# A nanobody against protein D2-like from Diorhabda

The target was protein D2-like, from Diorhabda: MFLKTLAFGCYKAIIFLSRHVSWSEKGLVPDILEKPPPNVLKVKYPRATVKDGAIIPARYTKLAPKVIWDVDKKGTHYSLVMTDIDAPSRQKPFLREWHHWLVVNIPDNHFEKGDTLTEYIGAGPPKGTGLHRFVFLLLKQPNSISFPSYRISKTHYKGRPKFQTQTFIKKHNMEIYAGTFFEAEYDEFVDEVHKQIRLAEYLDLTKSQTF

The starting nanobody, numbered sequentially along its chain, was: QVQLQESGGGLVQAGGSLRLSCAASGGSAFELILAWFRQAPGKAREFAAGIFVFFGIADYEDSVKGRFTISRDNAKNTMYLQMNSLKPEDTAVYYCAAMVFTESPSPGVPTMTLYWGKGTQVTVSS

Folding the sequences together gives this model.
């Protein structure tokens, strides 16, 4: 009994320290956060499980992943945000953060009951820009929040660049509860997704010809 | 506020070349989405060429592909359309357009605003 308790405590400390090294070694501390999220967020794609700093083929991220966490306190509402912090590249990230997914007012761990403000787009690192860091943050809300009725569809670019996660957290009095991240680079899946986004945006520009 | 001004239009014989410029003032304009549109007499305005900076790729309407080249120079806050091997059917008013970040009413979500130039006439004679 005593040895199992000590081994369990040591195991948790080793996991905690490993997360600190990964988030610092990959530069997310301090690039986007002052410290790693306090809890692990489980993110599962059909062909890959996200672990802090894992390299995942962009093509495996076509569809939204399953997102799993332990509820802090029953009756809590959560927000999930997924961002690319290296848009358009890590060397020159002038579109940081490009947000890929935003789901708000998730009651407890019932993700399907959340309100999607920004529809999911999979990892889309541009060709020749190297590895990008894709960050999932689960935010604990102080209460259910009335958000403006704007929505960003899965084919739309407008509104995604220069998302400011820390400003969003402060505005809504949220706190970072859990997180994880992966790295991905260009593959041919990216071309198809990018083309659809570009075509949709050019069409929107065409419709905005009123002088 | 951003303002866009086209220049470089005019009359040219078929087979000739023109270079259009679009200069921006009042702020940086060509860091997100930039495009050239054209409107021929009696026709709707149509997309001709565009750059989506995030993807680093230029797109062209099929009838101009290989003849037209869109480019930008951020230091000069200017974009260009090089038009080669011009045909009479290229006769149109050419408009530049840019999508620009503007002050956001909602913290954490910047606003993107579309700006248009006033247009420049290109006439290609037979």
């Amino acid at each position: 009994m005593f040895l199992k308790t000590l081994a369990f405590g040591c195991y948790k400390a080793i996991i905690f320290l490993s997360r600190h090294v990964s988030w610092s070694e990959k530069g997310l501390v301090p690039d986007i956060l002052e410290k790693p999220p306090p809890n692990v967020l489980k993110v599962k794609y059909p062909r890959a499980t996200v672990k802090d700093g894992a390299i995942i083929p962009a093509r495996y991220t076509k569809l939204a992943p399953k997102v799993i966490w332990d509820v802090d306190k029953k009756g809590t509402h959560y927000s999930l945000v997924m961002t690319d912090i290296d848009a358009p590249s890590r060397q020159k990230p002038f579109l940081r953060e490009w947000h890929h997914w935003l789901v708000v007012n998730i009651p407890d761990n019932h993700f399907e009951k959340g309100d999607t403000l920004t529809e999911y787009i999979g990892a889309g690192p541009p060709k020749g820009t190297g590895l990008h860091r894709f960050v999932f943050l689960l935010l604990k809300q102080p209460n259910s929040i009335s958000f403006p009725s704007y929505r960003i569809s899965k084919t739309h670019y407008k509104g995604r660049p220069k998302f400011q996660t820390q400003t969003f957290i402060k505005k809504h009095n949220m706190e970072i509860y859990a997180g994880t991240f992966f790295e991905a680079e260009y593959d041919e899946f990216v071309d198809e997704v990018h083309k659809q986004i570009r075509l949709a945006e050019y069409l929107d520009l065409t419709k905005s010809q009123t002088f | 506020q951003v303002q866009l001004q086209e220049s470089g239009g005019g009359l040219v014989q078929a087979g000739g070349s023109l270079r259009l410029s679009c200069a921006a003032s009042g702020g940086s304009a060509f860091e997100l989405i930039l495009a050239w549109f054209r409107q021929a007499p009696g026709k709707a305005r149509e997309f001709a060429a565009g750059i989506f900076v995030f993807f680093g790729i230029a797109d062209y309407e099929d009838s101009v592909k290989g003849r037209f080249t869109i480019s930008r120079d951020n230091a000069k806050n200017t974009m260009y359309l090089q038009m080669n091997s011009l045909k009479p059917e290229d006769t149109a008013v050419y408009y530049c357009a840019a999508m620009v970040f503007t002050e956001s009413p909602s913290p954490g979500v910047p606003t993107m605003t579309l700006y248009w130039g006033k247009g420049t006439q290109v006439t290609v004679s037979s």

All structures and binding effects here are model predictions, not experimental findings.

## CDR2 and the neighboring loops

We began with F55Y, which was predicted to make the binder less sticky toward the target. In CDR2, F55 had rested against the target's H194, I197 and R198. Tyrosine gave no reliable pose, perhaps because its hydroxyl was hard to accommodate there.

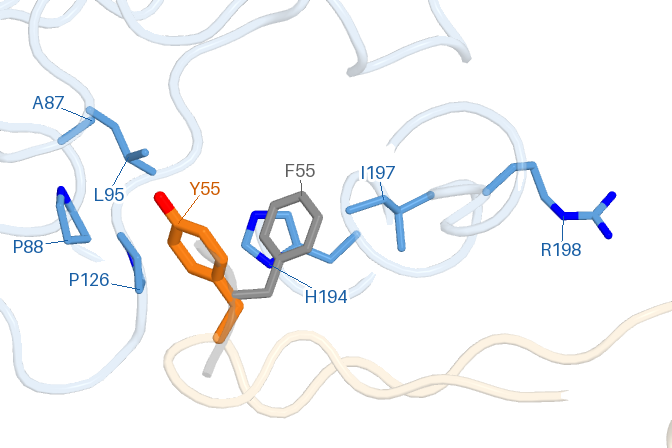
F55Y near the target's H194, I197 and R198, with the old side chain gray, the new one orange and target residues blue. The close-ups each come from a single predicted structure, whose polar contacts are dashed; only those that persist from model to model count as bonds in the text.

The F101Y variant was set against the best design so far, still the starting one, and its predicted binding was inferior. This CDR3 phenylalanine had lain against the target's L95, P161 and K162. The variant could not be placed with confidence, suggesting that this largely nonpolar patch preferred a plain ring.

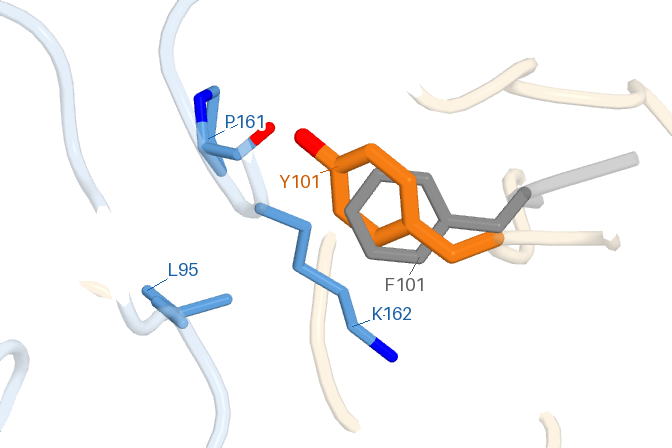
F101Y beside the target's L95, P161 and K162.

With D59Y, the binder was expected to associate less readily. D59, in CDR2, had formed a salt bridge with the target's R198 and a hydrogen bond to Y202. Tyrosine gave up the negative charge, a plausible reason why no dependable complex emerged.

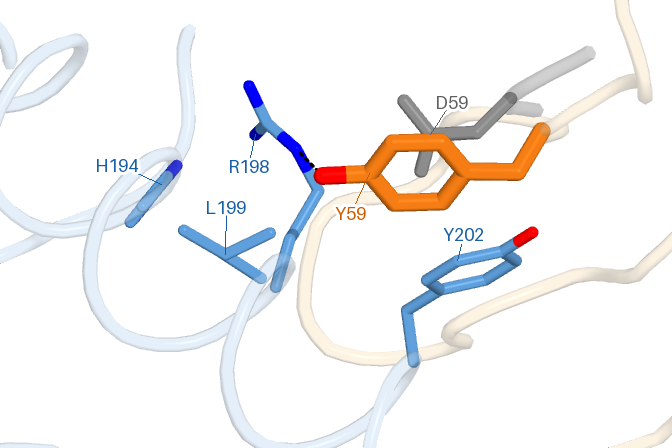
D59Y with the target's R198 and Y202.

When F54V and P107D were introduced together, the modelled complex was weaker. The binder's F54 had nestled among the target's A87, P88, L95, P126 and Y157, while P107, in CDR3, only grazed T167 and K171. The new pose was uncertain, and neither mutation could be blamed individually.

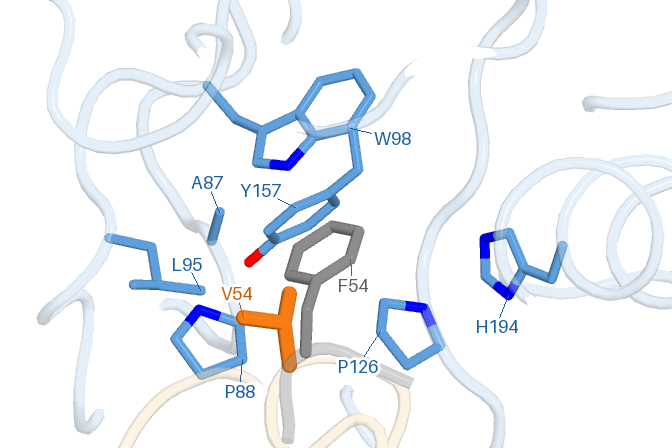
F54V near the target's P88, L95 and Y157, with the variant laid onto the earlier design's pose.

I33T, in CDR1, seemed from the prediction to be unfavorable to binding. Isoleucine had leaned on the target's Y157 and E201. The smaller, more polar threonine gave no convincing pose, possibly because it covered that surface less well.

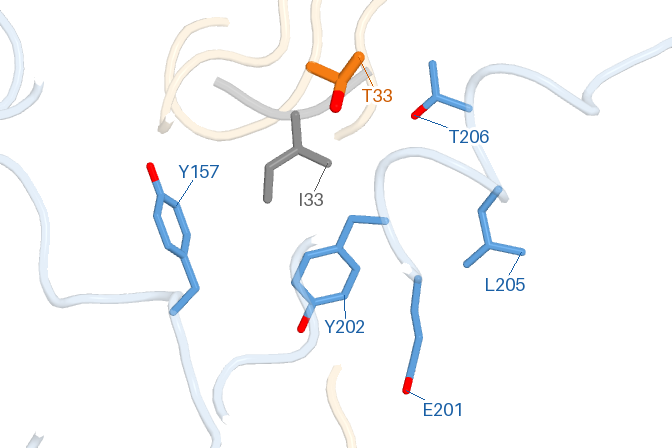
I33T beside the target's Y157 and E201.

The binder carrying G50F underperformed the best design so far in predicted binding. G50, in CDR2, had only brushed the target's Y202. A ring might have filled spare space, but the lack of a reliable pose hinted that there was little to fill.

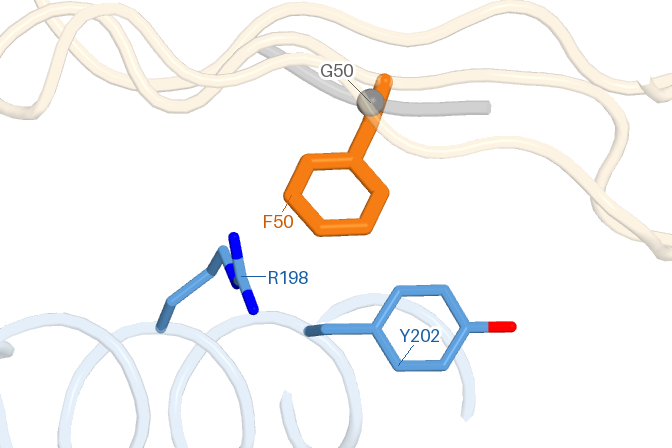
G50F near the target's R198 and Y202.

Pairing G50F with V53Y also left the binder less sticky in the model. The binder's V53 had made only glancing contact with the target's F94. Again no pose could be trusted, and since G50F had already fared worse alone, the effect of V53Y remained unclear.

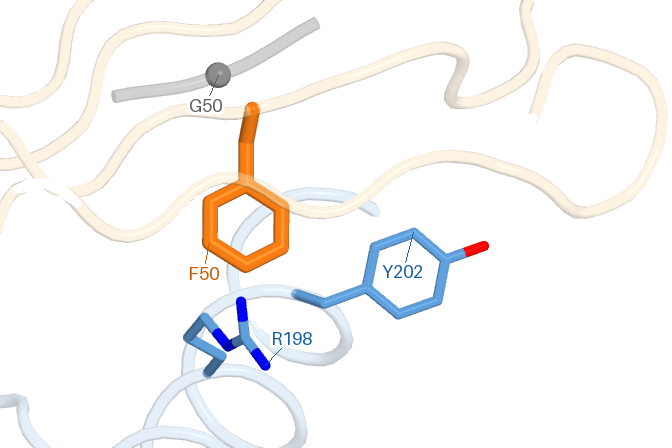
G50F in the double variant, with the target's R198 and Y202.

## Along the target helix around E201

The M99R variant was compared with the best design so far, and its predicted binding was superior. Methionine, in CDR3, had scarcely reached the target's E201 and L205. Arginine lay against both and formed a salt bridge with E201, which apparently outweighed the like charge of the target's nearby K158. M99R was carried forward.

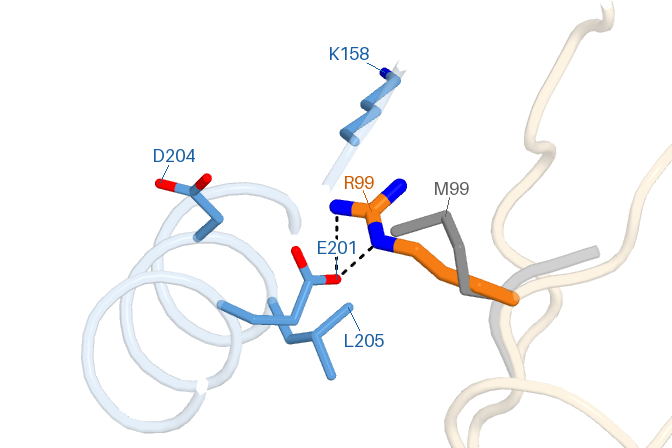
M99R among the target's K158, E201, D204 and L205.

With R99K, the binder was expected to associate far less readily than the new best design. Lysine kept the positive charge, yet gave no credible pose. Charge alone therefore seemed insufficient, and the E201 salt bridge may have depended on arginine's reach and broad, flat tip.

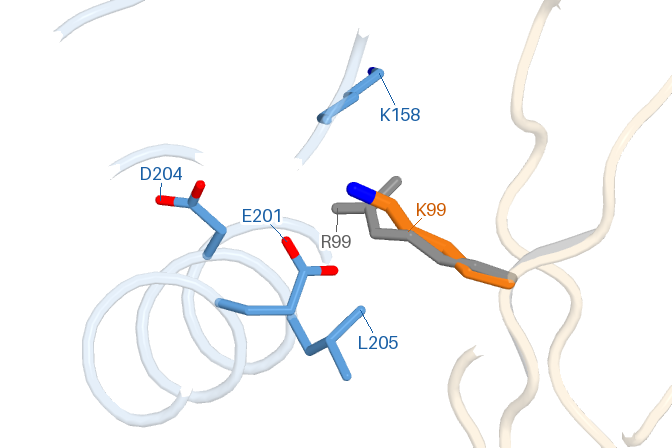
R99K near the target's K158 and E201, with the variant laid onto the earlier design's pose.

When I33A and I57T were introduced, the computed complex was weaker. The binder's I33 had touched the target's Y157 and E201, and I57, in CDR2, had touched R198. Neither smaller replacement held a steady contact. New contacts elsewhere, with the target's F94, W98 and K171, apparently did not compensate, though the two mutations' shares could not be separated.

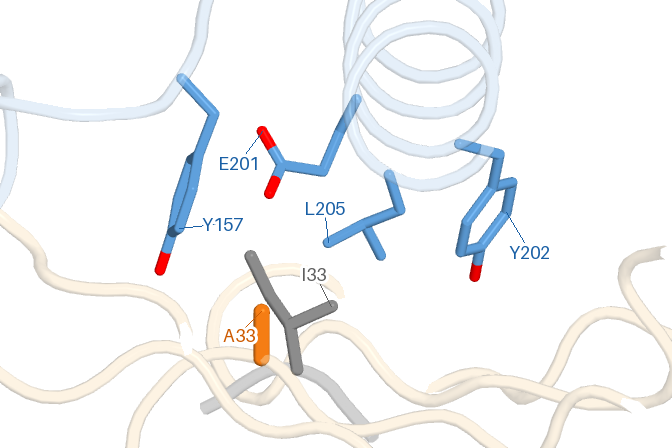
I33A with the target's Y157 and E201.

D59I appeared, in the model, to work against binding. Isoleucine still touched the target's R198, but the salt bridge and the hydrogen bond to Y202 were gone. Together with D59Y, this suggested that the position needed aspartate's polar interactions more than hydrophobic bulk.

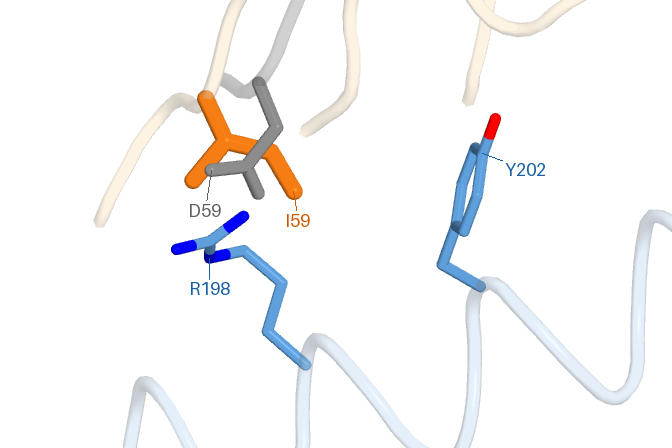
D59I beside the target's R198 and Y202.

The binder carrying G50K and L114T fell far short of the best design so far in predicted binding. G50 had sat at the edge of the target's Y202, and L114, in CDR3, against L205. No reliable pose remained. Crowding by lysine or the loss of a hydrophobic contact could each have contributed.

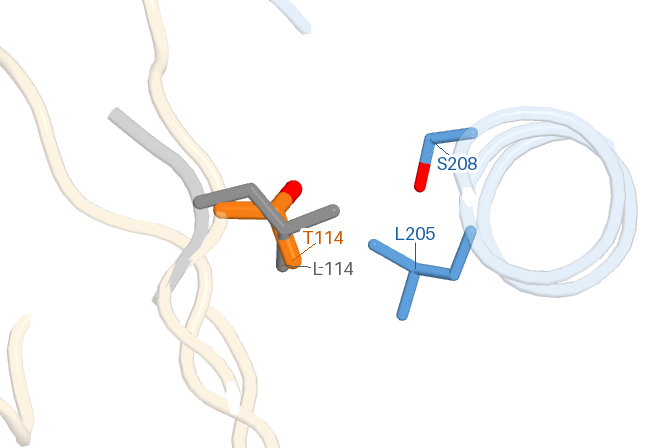
L114T near the target's L205 and S208, with the variant laid onto the earlier design's pose.

## The target surface around Q164, and CDR2 revisited

G108Y was predicted to make the binder far stickier. This CDR3 glycine had offered only a backbone hydrogen bond to the target's Q164. Tyrosine kept that bond and spread its side chain across F163, Q164, T167, F168 and K171, while the binder's P107 also settled against K171. Covering this partly aromatic surface probably explained the gain, and G108Y was kept.

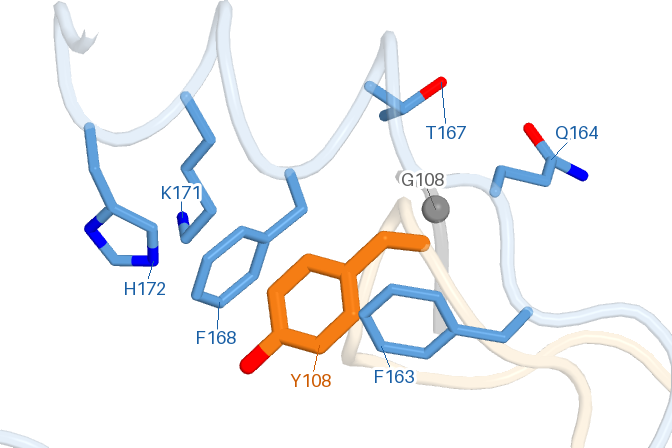
G108Y among the target's F163, Q164, T167, F168 and K171.

A variant with F52Y and F55Y was set against this updated design, and its predicted binding was far inferior. The CDR2 phenylalanines had together covered the target's Y157 and its helix from H194 to Y202. With tyrosines, the pose shifted. The binder's Y52 hydrogen-bonded to the target's Y157, and both new rings reached L203, but they left I197 and R198, and the binder's I33 lost its partners. The hydroxyls may have disrupted a close nonpolar fit, although F52Y was never tried alone.

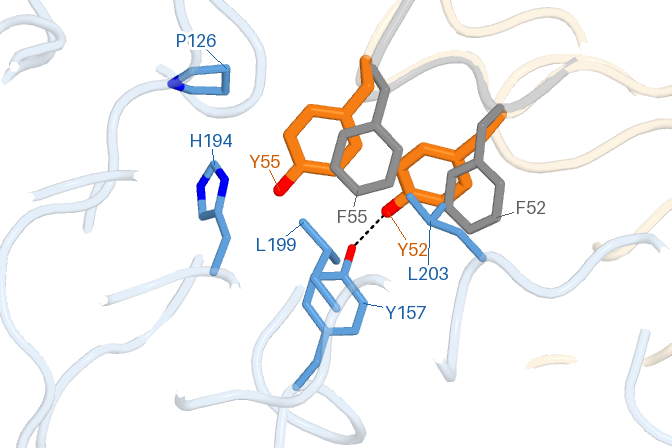
F52Y and F55Y near the target's Y157, H194 and L203, with the old binder laid onto the new pose.

## The target loop around P161 and the patch around L95

With V109Y, the binder was expected to associate about as readily as the best design so far. This CDR3 position touched the target's G159 and F163 with either side chain, while the binder's Y108 lost some packing against Q164. The larger ring found no new partner, and valine stayed.

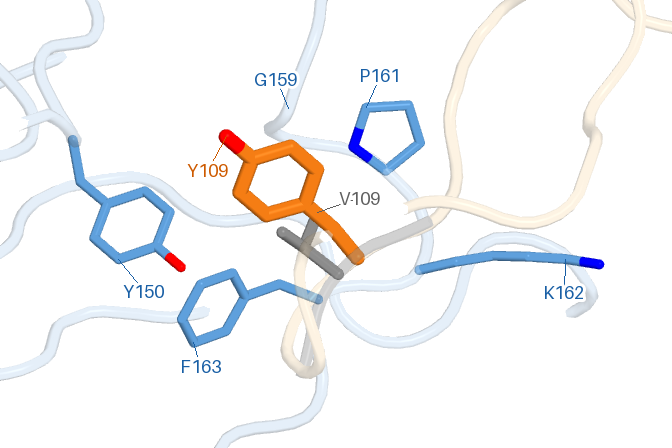
V109Y beside the target's G159 and F163.

When P110V was introduced next door, the modelled complex was essentially no different. Valine met the target's K162 as proline had, suggesting that proline's rigid ring was not essential. The mutation was not kept.

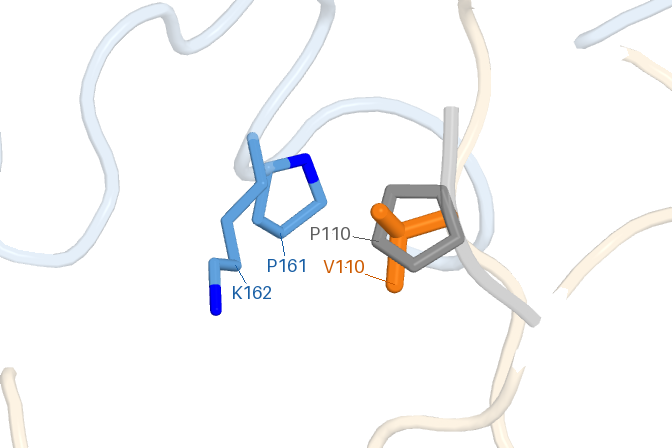
P110V with the target's P161 and K162.

M112S, also in CDR3, seemed detrimental to predicted binding. Methionine had stretched along the target's Y157, K158 and P161, whereas serine hardly reached K158. A short polar side chain probably left too much of that loop uncovered.

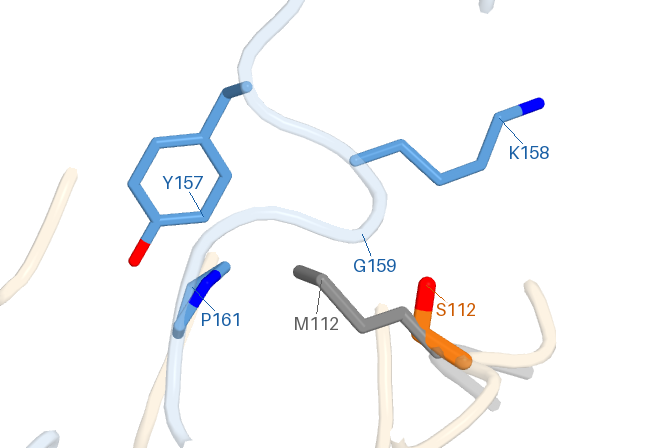
M112S near the target's Y157, K158 and P161.

The binder carrying F54I and P110A outperformed the best design so far in predicted binding. The binder's I54 retained the target's P88, L95 and Y157 but let go of A87, W98 and P126, and A110 only skimmed the loop around K162. Elsewhere, the binder's Y108 gained packing and a hydrogen bond with the target's H172, and V109 reached Y150. The smaller side chains may have let CDR3 settle better, but neither could be credited alone. Both were kept.

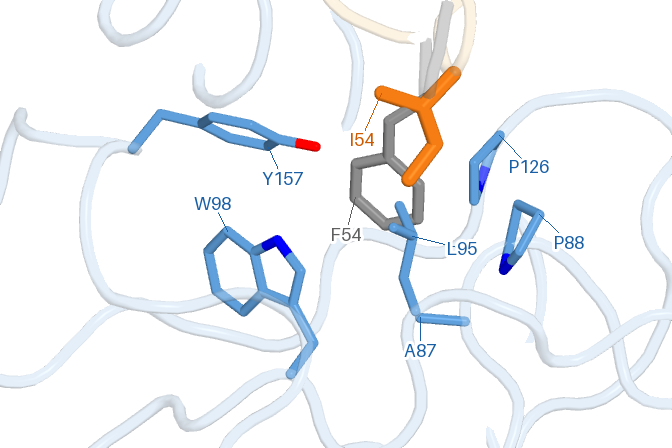
F54I among the target's P88, L95 and Y157.

## What the target wants from a binder

The best design overall carried F54I, M99R, G108Y and P110A, had a confidently modelled interface, and was predicted to bind far better than the starting nanobody.

Its sequence was: QVQLQESGGGLVQAGGSLRLSCAASGGSAFELILAWFRQAPGKAREFAAGIFVIFGIADYEDSVKGRFTISRDNAKNTMYLQMNSLKPEDTAVYYCAARVFTESPSPYVATMTLYWGKGTQVTVSS

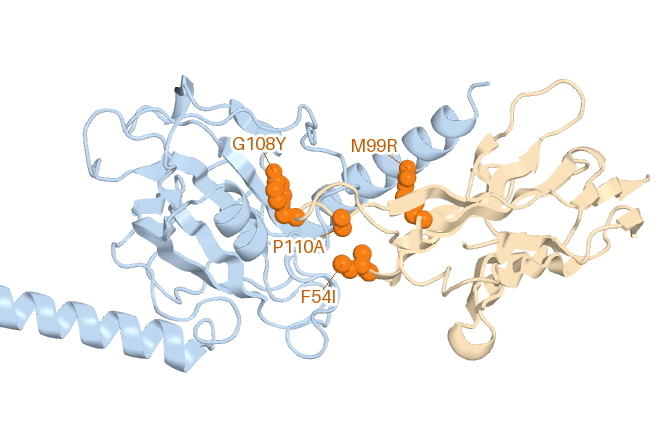
The whole final complex, with the target pale blue, the binder pale orange and side chains that differ from the start as orange spheres.

The predictions favored a broad hydrophobic interface with well-placed charges. On the binder, these charges were aspartate at 59, facing the target's R198, and arginine at 99, facing E201. Tyrosine at 108 gave a large predicted gain, covering the target's surface from F163 to H172.

Around these, the models favored phenylalanine at binder positions 52 and 55 along the target's helix, and at 101 against L95 and P161. They preferred isoleucine at 33 and methionine at 112, both beside the target's Y157. I57 and L114 were changed only in pairs, and framework residues F37, R45 and F47 touched the helix but went untested. Positions 109 and 110 were more tolerant, and isoleucine suited 54, at least alongside A110.

The predictions argued against adding hydroxyls to the rings at 55 and 101, shrinking 33 or 112, putting bulk at 50, removing the charge at 59, and treating lysine as a substitute for arginine at 99.